The target is GldD, a gliding motility lipoprotein from Flavobacteriales. Its binding site combines the edge of a beta sheet with the face of a neighbouring helix.

Target sequence: MNKPLGMGLALLCAFAFVSGCDDPPVPKPRGYHRIDLPAFEYATYAHPCGISFEVPVYSKIERIARDAPETDVCWFNCAVPRFSAKVHCTLMRVDDEAQFVALVEDAHQMVFSHEIQAAGIRTQQFDFPERKVSGVLYNLQGPVASPIQFFATDSTAHFLRGSLYFDHAPNPDSLRPSLAHIEKDIVNLIETLVWTE

Starting minibinder, 87 residues: MSREERFEEAFNVERRYRDEILERLLAEAEAEGNEELAERVRALLEGDGEYEVDGYRIFRRTEPIRESSRGGRERTIIVSIEKLEEQ

Predicted structure:
Amino acid sequence: MNKPLGMGLALLCAFAFVSGCDDPPVPKPRGYHRIDLPAFEYATYAHPCGISFEVPVYSKIERIARDAPETDVCWFNCAVPRFSAKVHCTLMRVDDEAQFVALVEDAHQMVFSHEIQAAGIRTQQFDFPERKVSGVLYNLQGPVASPIQFFATDSTAHFLRGSLYFDHAPNPDSLRPSLAHIEKDIVNLIETLVWTE
Amino acid sequence: MSREERFEEAFNVERRYRDEILERLLAEAEAEGNEELAERVRALLEGDGEYEVDGYRIFRRTEPIRESSRGGRERTIIVSIEKLEEQ
Repeated sequence: MNKPLGMGLALLCAFAFVSGCDDPPVPKPRGYHRIDLPAFEYATYAHPCGISFEVPVYSKIERIARDAPETDVCWFNCAVPRFSAKVHCTLMRVDDEAQFVALVEDAHQMVFSHEIQAAGIRTQQFDFPERKVSGVLYNLQGPVASPIQFFATDSTAHFLRGSLYFDHAPNPDSLRPSLAHIEKDIVNLIETLVWTE
Repeated sequence: MSREERFEEAFNVERRYRDEILERLLAEAEAEGNEELAERVRALLEGDGEYEVDGYRIFRRTEPIRESSRGGRERTIIVSIEKLEEQ
């Protein structure tokens, strides 16, 4: 009979308790400005496809050429050149409940199709009833093509998907601060999303 | 379907896909005869927890539903399989 694991955890918590008076002294990067992150400043963008949202002032909306045979799908990118990244966005019309369920299933399947070699996944389900915005934000760790993905929908008419891609595979250490920053930008997009049609 | 029903349906679909990550690791552990890892992964399929086993740190954590500053609500679930680095 040896020490229970719970006793070890309790001792660790006790130490955290004693030292939990203030923030840890993590110094801010300085003279190390390879990751000089911009301020979180946003401007409203109204897309002709019937949505509006806030984007970072340093981003650029790239509208994809109009779909000649189909007006129910709208493609655009939220480009963030300073991070060599783009959020690829697709806005789809929802015509019935079966199509809605299929779109939700497809979004989940796309996230998980690149497999279990992912080191981890964090999912954040959100619901903003006043604006009729609900969905899921995905953060994937590991050797994945798109480490941040989301969908947002009113479940009756609109289904928006976004997937973050980088132009090239940067060093993982240099990527981490950019991902954290872009995630906040994407969260702000979701929190300001309005269906305008 | 009500908004609350849609919220719960999306969560149930999401849970199914999260469990697939753990089920694959379980299948690998069982195929290799790694019973210690398999036991811990089975525990994570049953509920939240954190384990360090066979060079892995694995955990599952479900956060309470919280209200966002913009009047919405969020439910966060994390599944992590981290292969620990060797010297």

The binder's fourth strand pairs with the target strand running from A119 to D127, while its first helix lies against the target helix bearing E105, H108 and F112. All structures and binding changes here are computed rather than measured, reflecting how a predictive model rates each variant's interface.

## Round 1: Y17K

Binder Y17, in the first helix, hydrogen bonds to target E105 and rests against H108, Q109 and F112. Would Y17K make the binder better?

Probably not; predicted binding looks unchanged, and the start remains the running best. Lysine still lies against target H108 and F112, and hydrogen bonds to Q109 instead of E105. Its long carbon chain may substitute for much of the ring.

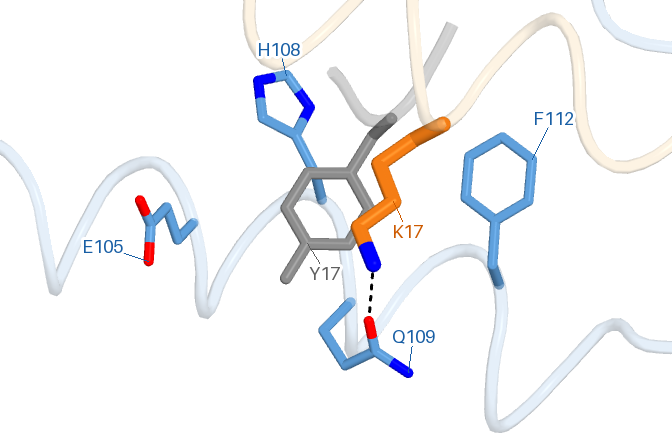
Y17K beside target E105, H108, Q109 and F112, with the old side chain gray, the new one orange and target residues blue. Dashes in these pictures mark polar contacts in a single prediction; the text follows the consensus of the predictions, so the two can differ.

## Round 2: R24E

Farther along the helix, binder R24 leans on target I116. Does R24E leave the target bound more firmly than the running best does?

No, about as firmly in the prediction, so it is set aside. Glutamate loses that contact and only grazes target E115, suggesting that the arginine's packing contributes little.

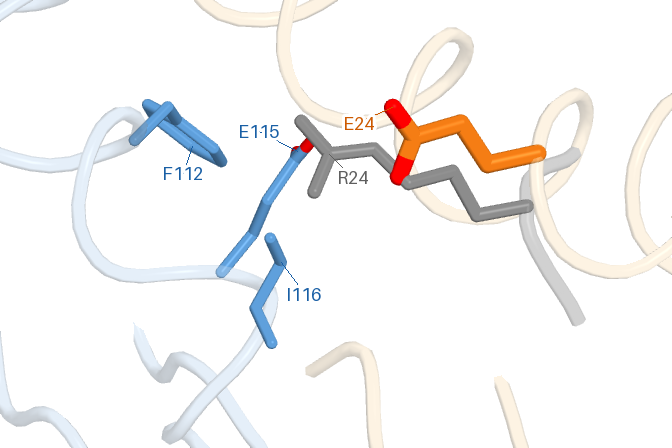
R24E with target F112, E115 and I116.

## Round 3: S80K

Binder S80, in the fourth strand, only brushes target A119, G120 and Q141. In what direction, if any, would S80K move binding?

Predicted binding stays put, and serine is retained. Lysine reaches far enough to rest on target Q141, but contact between flexible polar side chains may be worth little.

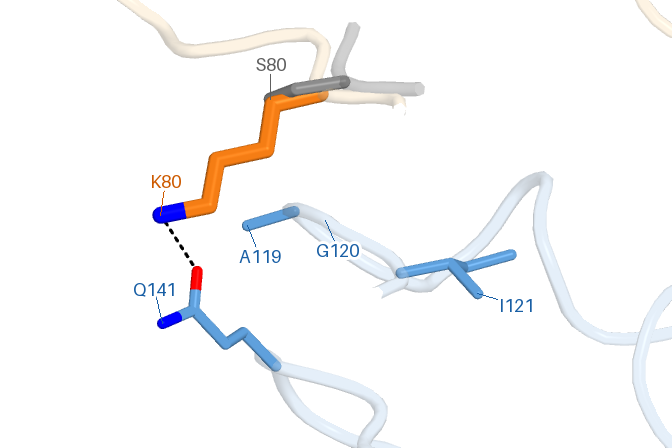
S80K near target A119, G120, I121 and Q141, with the old binder laid onto the new pose.

## Round 4: R70F

From a loop, binder R70 contacts target F128 and E191 and hydrogen bonds to N188. Would R70F improve the binder?

Probably not; it ranks about the same and is not kept. The ring settles into a largely hydrophobic target patch including F126, F128, L137, V187 and I190. The binder also adopts a different pose, so the rearrangement may offset any benefit from burying the ring.

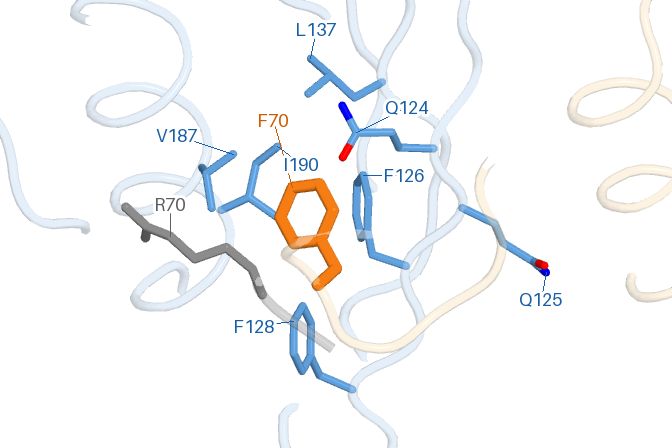
R70F among target F126, F128, L137, V187 and I190, with the old binder laid onto the new pose.

## Round 5: R73K

In the fourth strand, binder R73 holds target D127 through both backbone pairing and a salt bridge. Is the target held more firmly with R73K?

No, the model has it held about as firmly, and arginine stays. Lysine preserves the backbone hydrogen bond but loses the salt bridge, which therefore seems dispensable.

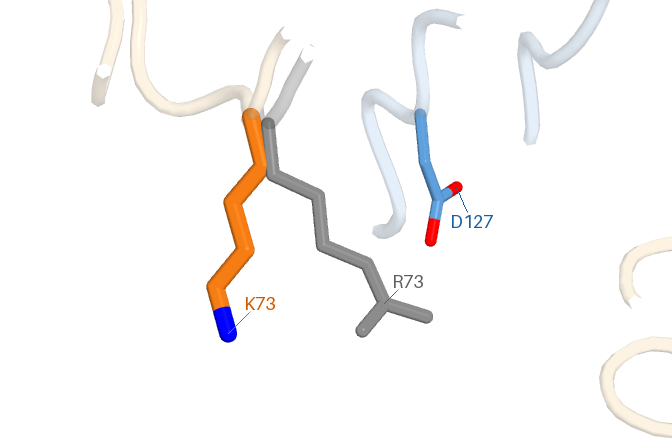
R73K beside target D127.

## Round 6: V13T and T76Y

Binder V13, in the helix, sits against target E105 and H108, while binder T76, in the strand, meets target R122 and Q124. Which way, if any, would V13T with T76Y move binding?

Neither way, by prediction, so the pair is dropped. The new threonine contacts target V104 and H108, and the tyrosine keeps its predecessor's neighbours while adding a hydrogen bond to Q124. Binder S68 and R70 lose touch with target F128. The mutations could each be neutral or could cancel out.

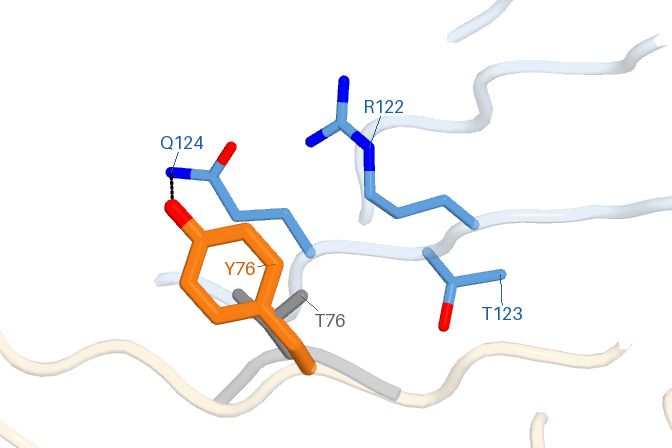
T76Y with target R122, T123 and Q124.

## Round 7: A10E

Binder A10, in the first helix, makes only glancing contact with target H108 and Q125. Would A10E make the binder better?

Probably, yes, and by a large predicted margin. A10E joins the running best. The contacts do not explain the gain: glutamate merely brushes target Q125 in this structure, and some contacts elsewhere disappear, including that of binder V13 with target H108.

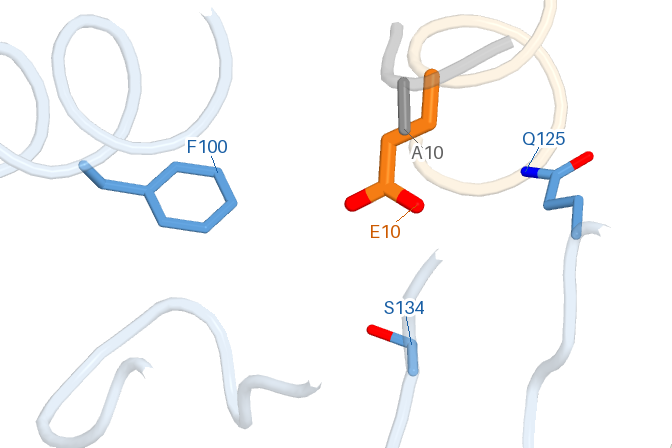
A10E with target F100, Q125 and S134.

## Round 8: R75K

Binder R75, in the fourth strand, pairs its backbone with that of target Q125. Does R75K leave the target bound more firmly than the running best does?

No, far less firmly according to the model, so arginine stays. The backbone pairing survives. Elsewhere, binder R3 stops packing against target D127 and binder R24 loses a hydrogen bond to the backbone of target I116, while other contacts form. These scattered changes do not clearly account for so large a drop.

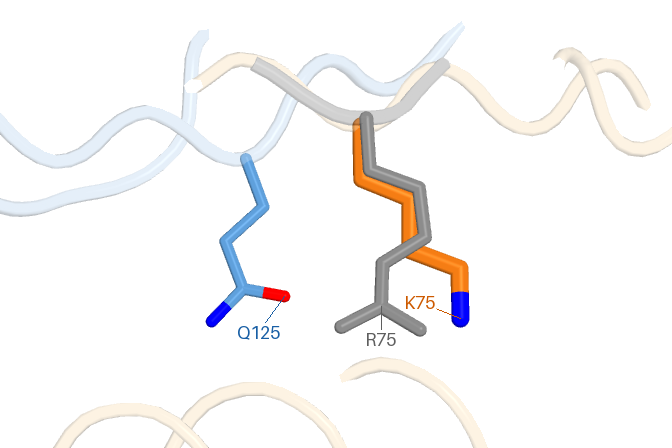
R75K beside target Q125.

## Round 9: I77Q

On the same strand, binder I77 shares a backbone hydrogen bond with target T123. In what direction, if any, would I77Q move binding?

Upward, in the prediction, and I77Q is carried forward. Glutamine keeps the backbone pairing, and the contact changes appear in the binder's helix. Binder E14 and Y17 gain hydrogen bonds to target Y138 and Q109 respectively, while binder R16 loses its salt bridge to target E105. The benefit may be indirect, arising from how the helix settles.

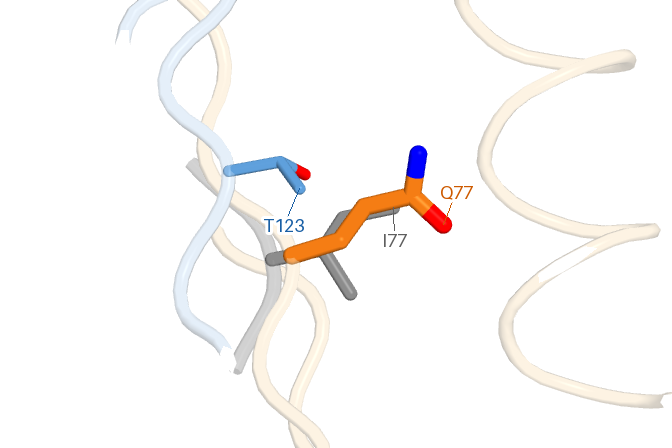
I77Q beside target T123.

## Round 10: R75S

Binder R75 still meets target Q125 backbone to backbone. Would R75S make a better binder?

Probably not; predicted binding is worse, and arginine is retained. Serine keeps the backbone bond, but the pose shifts. Since lysine also falls short, positive charge alone seems insufficient. Arginine's reach or its flat guanidinium group may help position the binder, though the contacts do not show how.

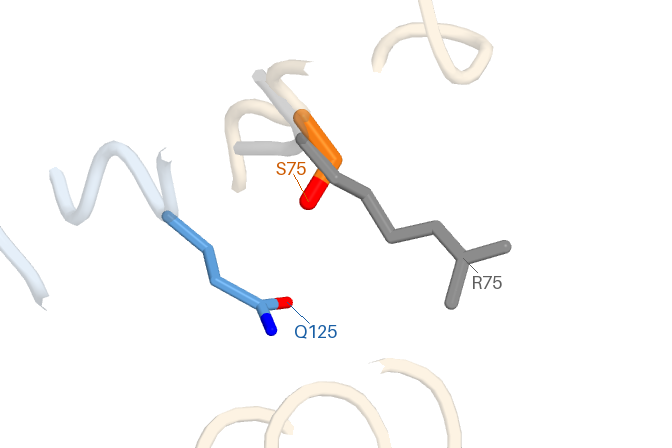
R75S beside target Q125.

## Round 11: E10N

In the running best, binder E10 now hydrogen bonds to target H108 and nestles against H108, Q125 and V136. Does E10N tighten the hold on the target?

No, the modelled hold is looser, so glutamate stays. Asparagine only skims target V104, H108, Q125 and V136, without the hydrogen bond. Like the original alanine, it is probably too short to fill this space.

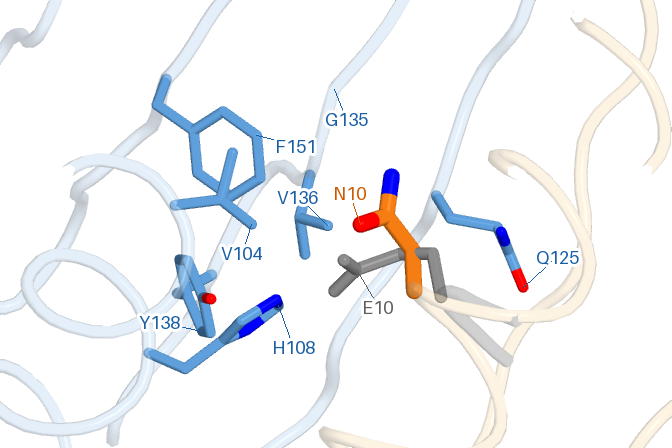
E10N among target V104, H108, Q125, V136 and Y138.

## Round 12: E14L and R18F

In the helix, binder E14 hydrogen bonds to target H108 and Y138 and lies against F112 and T123, while binder R18 has no consistent partner on the target. Which way, if any, would E14L with R18F move binding?

Upward, by prediction, and both enter the running best. Leucine fits against target H108, F112, T123 and V136, and phenylalanine covers F112, I121 and T123. A continuous hydrophobic surface plausibly outweighs the lost hydrogen bonds, although neither mutation can be credited alone.

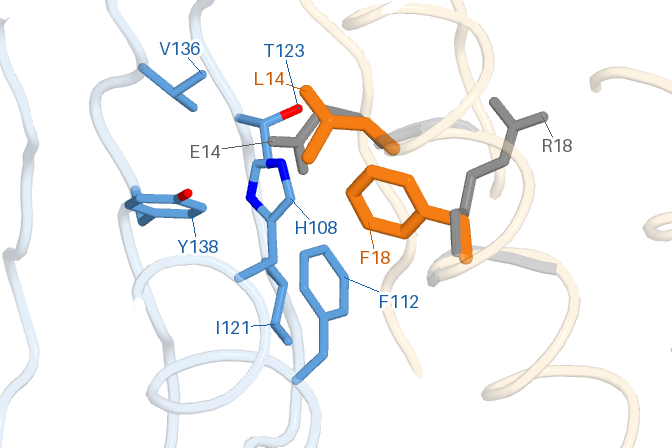
E14L and R18F with target H108, F112, I121, T123, V136 and Y138.

## Round 13: E74L

Binder E74, in the fourth strand, lightly touches target Q124, Q125 and F126. Would E74L make the binder better?

Probably not; computed binding looks unchanged, and the mutation is left out. Leucine sits more closely against target Q124 and F126, but extra packing here appears to add little.

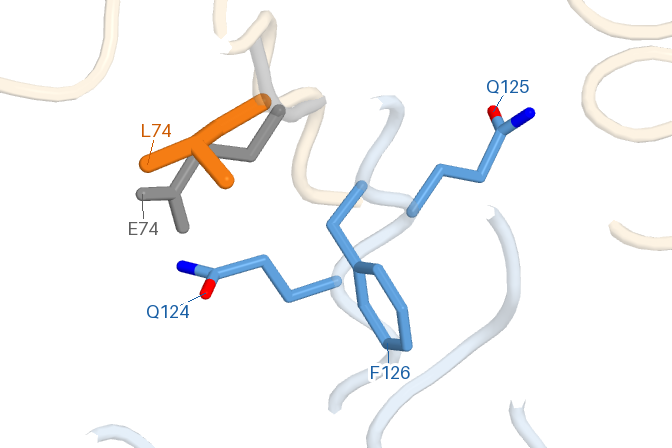
E74L near target Q124, Q125 and F126, with the old binder laid onto the new pose.

## Round 14: E10Q

Binder E10 hydrogen bonds to target H108 and rests against Q125 and V136. Is the target bound more firmly with E10Q?

No, about as firmly in the model, so glutamate remains. Glutamine keeps the packing against target Q125 and V136 without the charge or the hydrogen bond. Taken with the poorer showing of alanine and asparagine, this suggests that reach matters more than charge here.

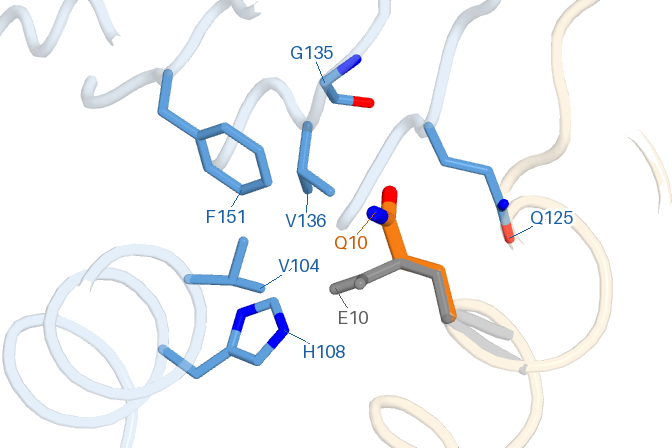
E10Q among target V104, H108, Q125, V136 and F151.

## Round 15: E74Q

Binder E74 remains in faint contact with target Q124, Q125 and F126. In what direction, if any, would E74Q move binding?

Predicted binding stays put, as does the running best. Glutamine grazes the same residues. With charged, neutral polar and hydrophobic side chains ranking alike, this position seems permissive.

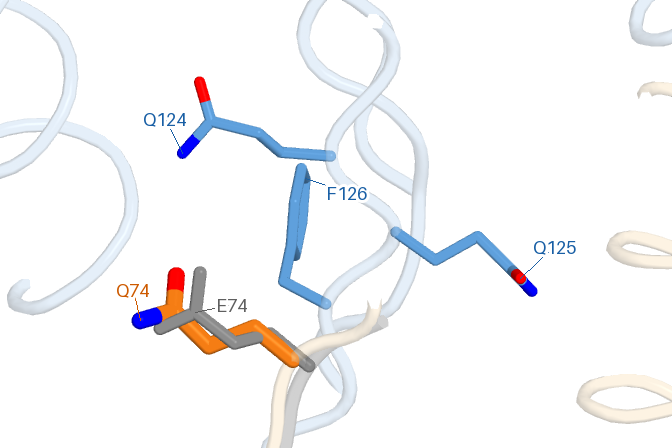
E74Q with target Q124, Q125 and F126.

## What the predictions favor

The best design overall carries A10E, E14L, R18F and I77Q. It ranks far above the start, and its interface is predicted with confidence.

Its sequence: MSREERFEEEFNVLRRYFDEILERLLAEAEAEGNEELAERVRALLEGDGEYEVDGYRIFRRTEPIRESSRGGRERTQIVSIEKLEEQ

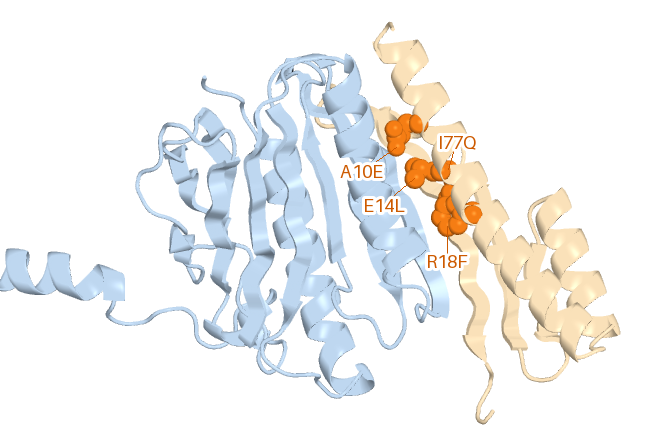
The whole final complex, with the target pale blue, the binder pale orange and side chains that differ from the start as orange spheres.

The predictions favor a binder that extends the target's sheet, pairing the backbones of binder positions 73, 75, 77, 79 and 81 with target D127, Q125, T123, I121 and A119. Side chains matter here even when the visible contact is through the backbone: position 75 does best with arginine, and 77 does better with glutamine than isoleucine.

On the binder's helix, they favor a side chain as long as glutamate or glutamine at 10, reaching target Q125 and V136. Leucine at 14 together with phenylalanine at 18 suits the patch around target F112, I121 and T123. Binder position 17 can cover target H108 and F112 with either tyrosine or lysine.

The choices to avoid in the binder are alanine or asparagine at 10 and lysine or serine at 75. Extra contacts at binder positions 70, 74 and 80 bring no predicted gain with the side chains tried.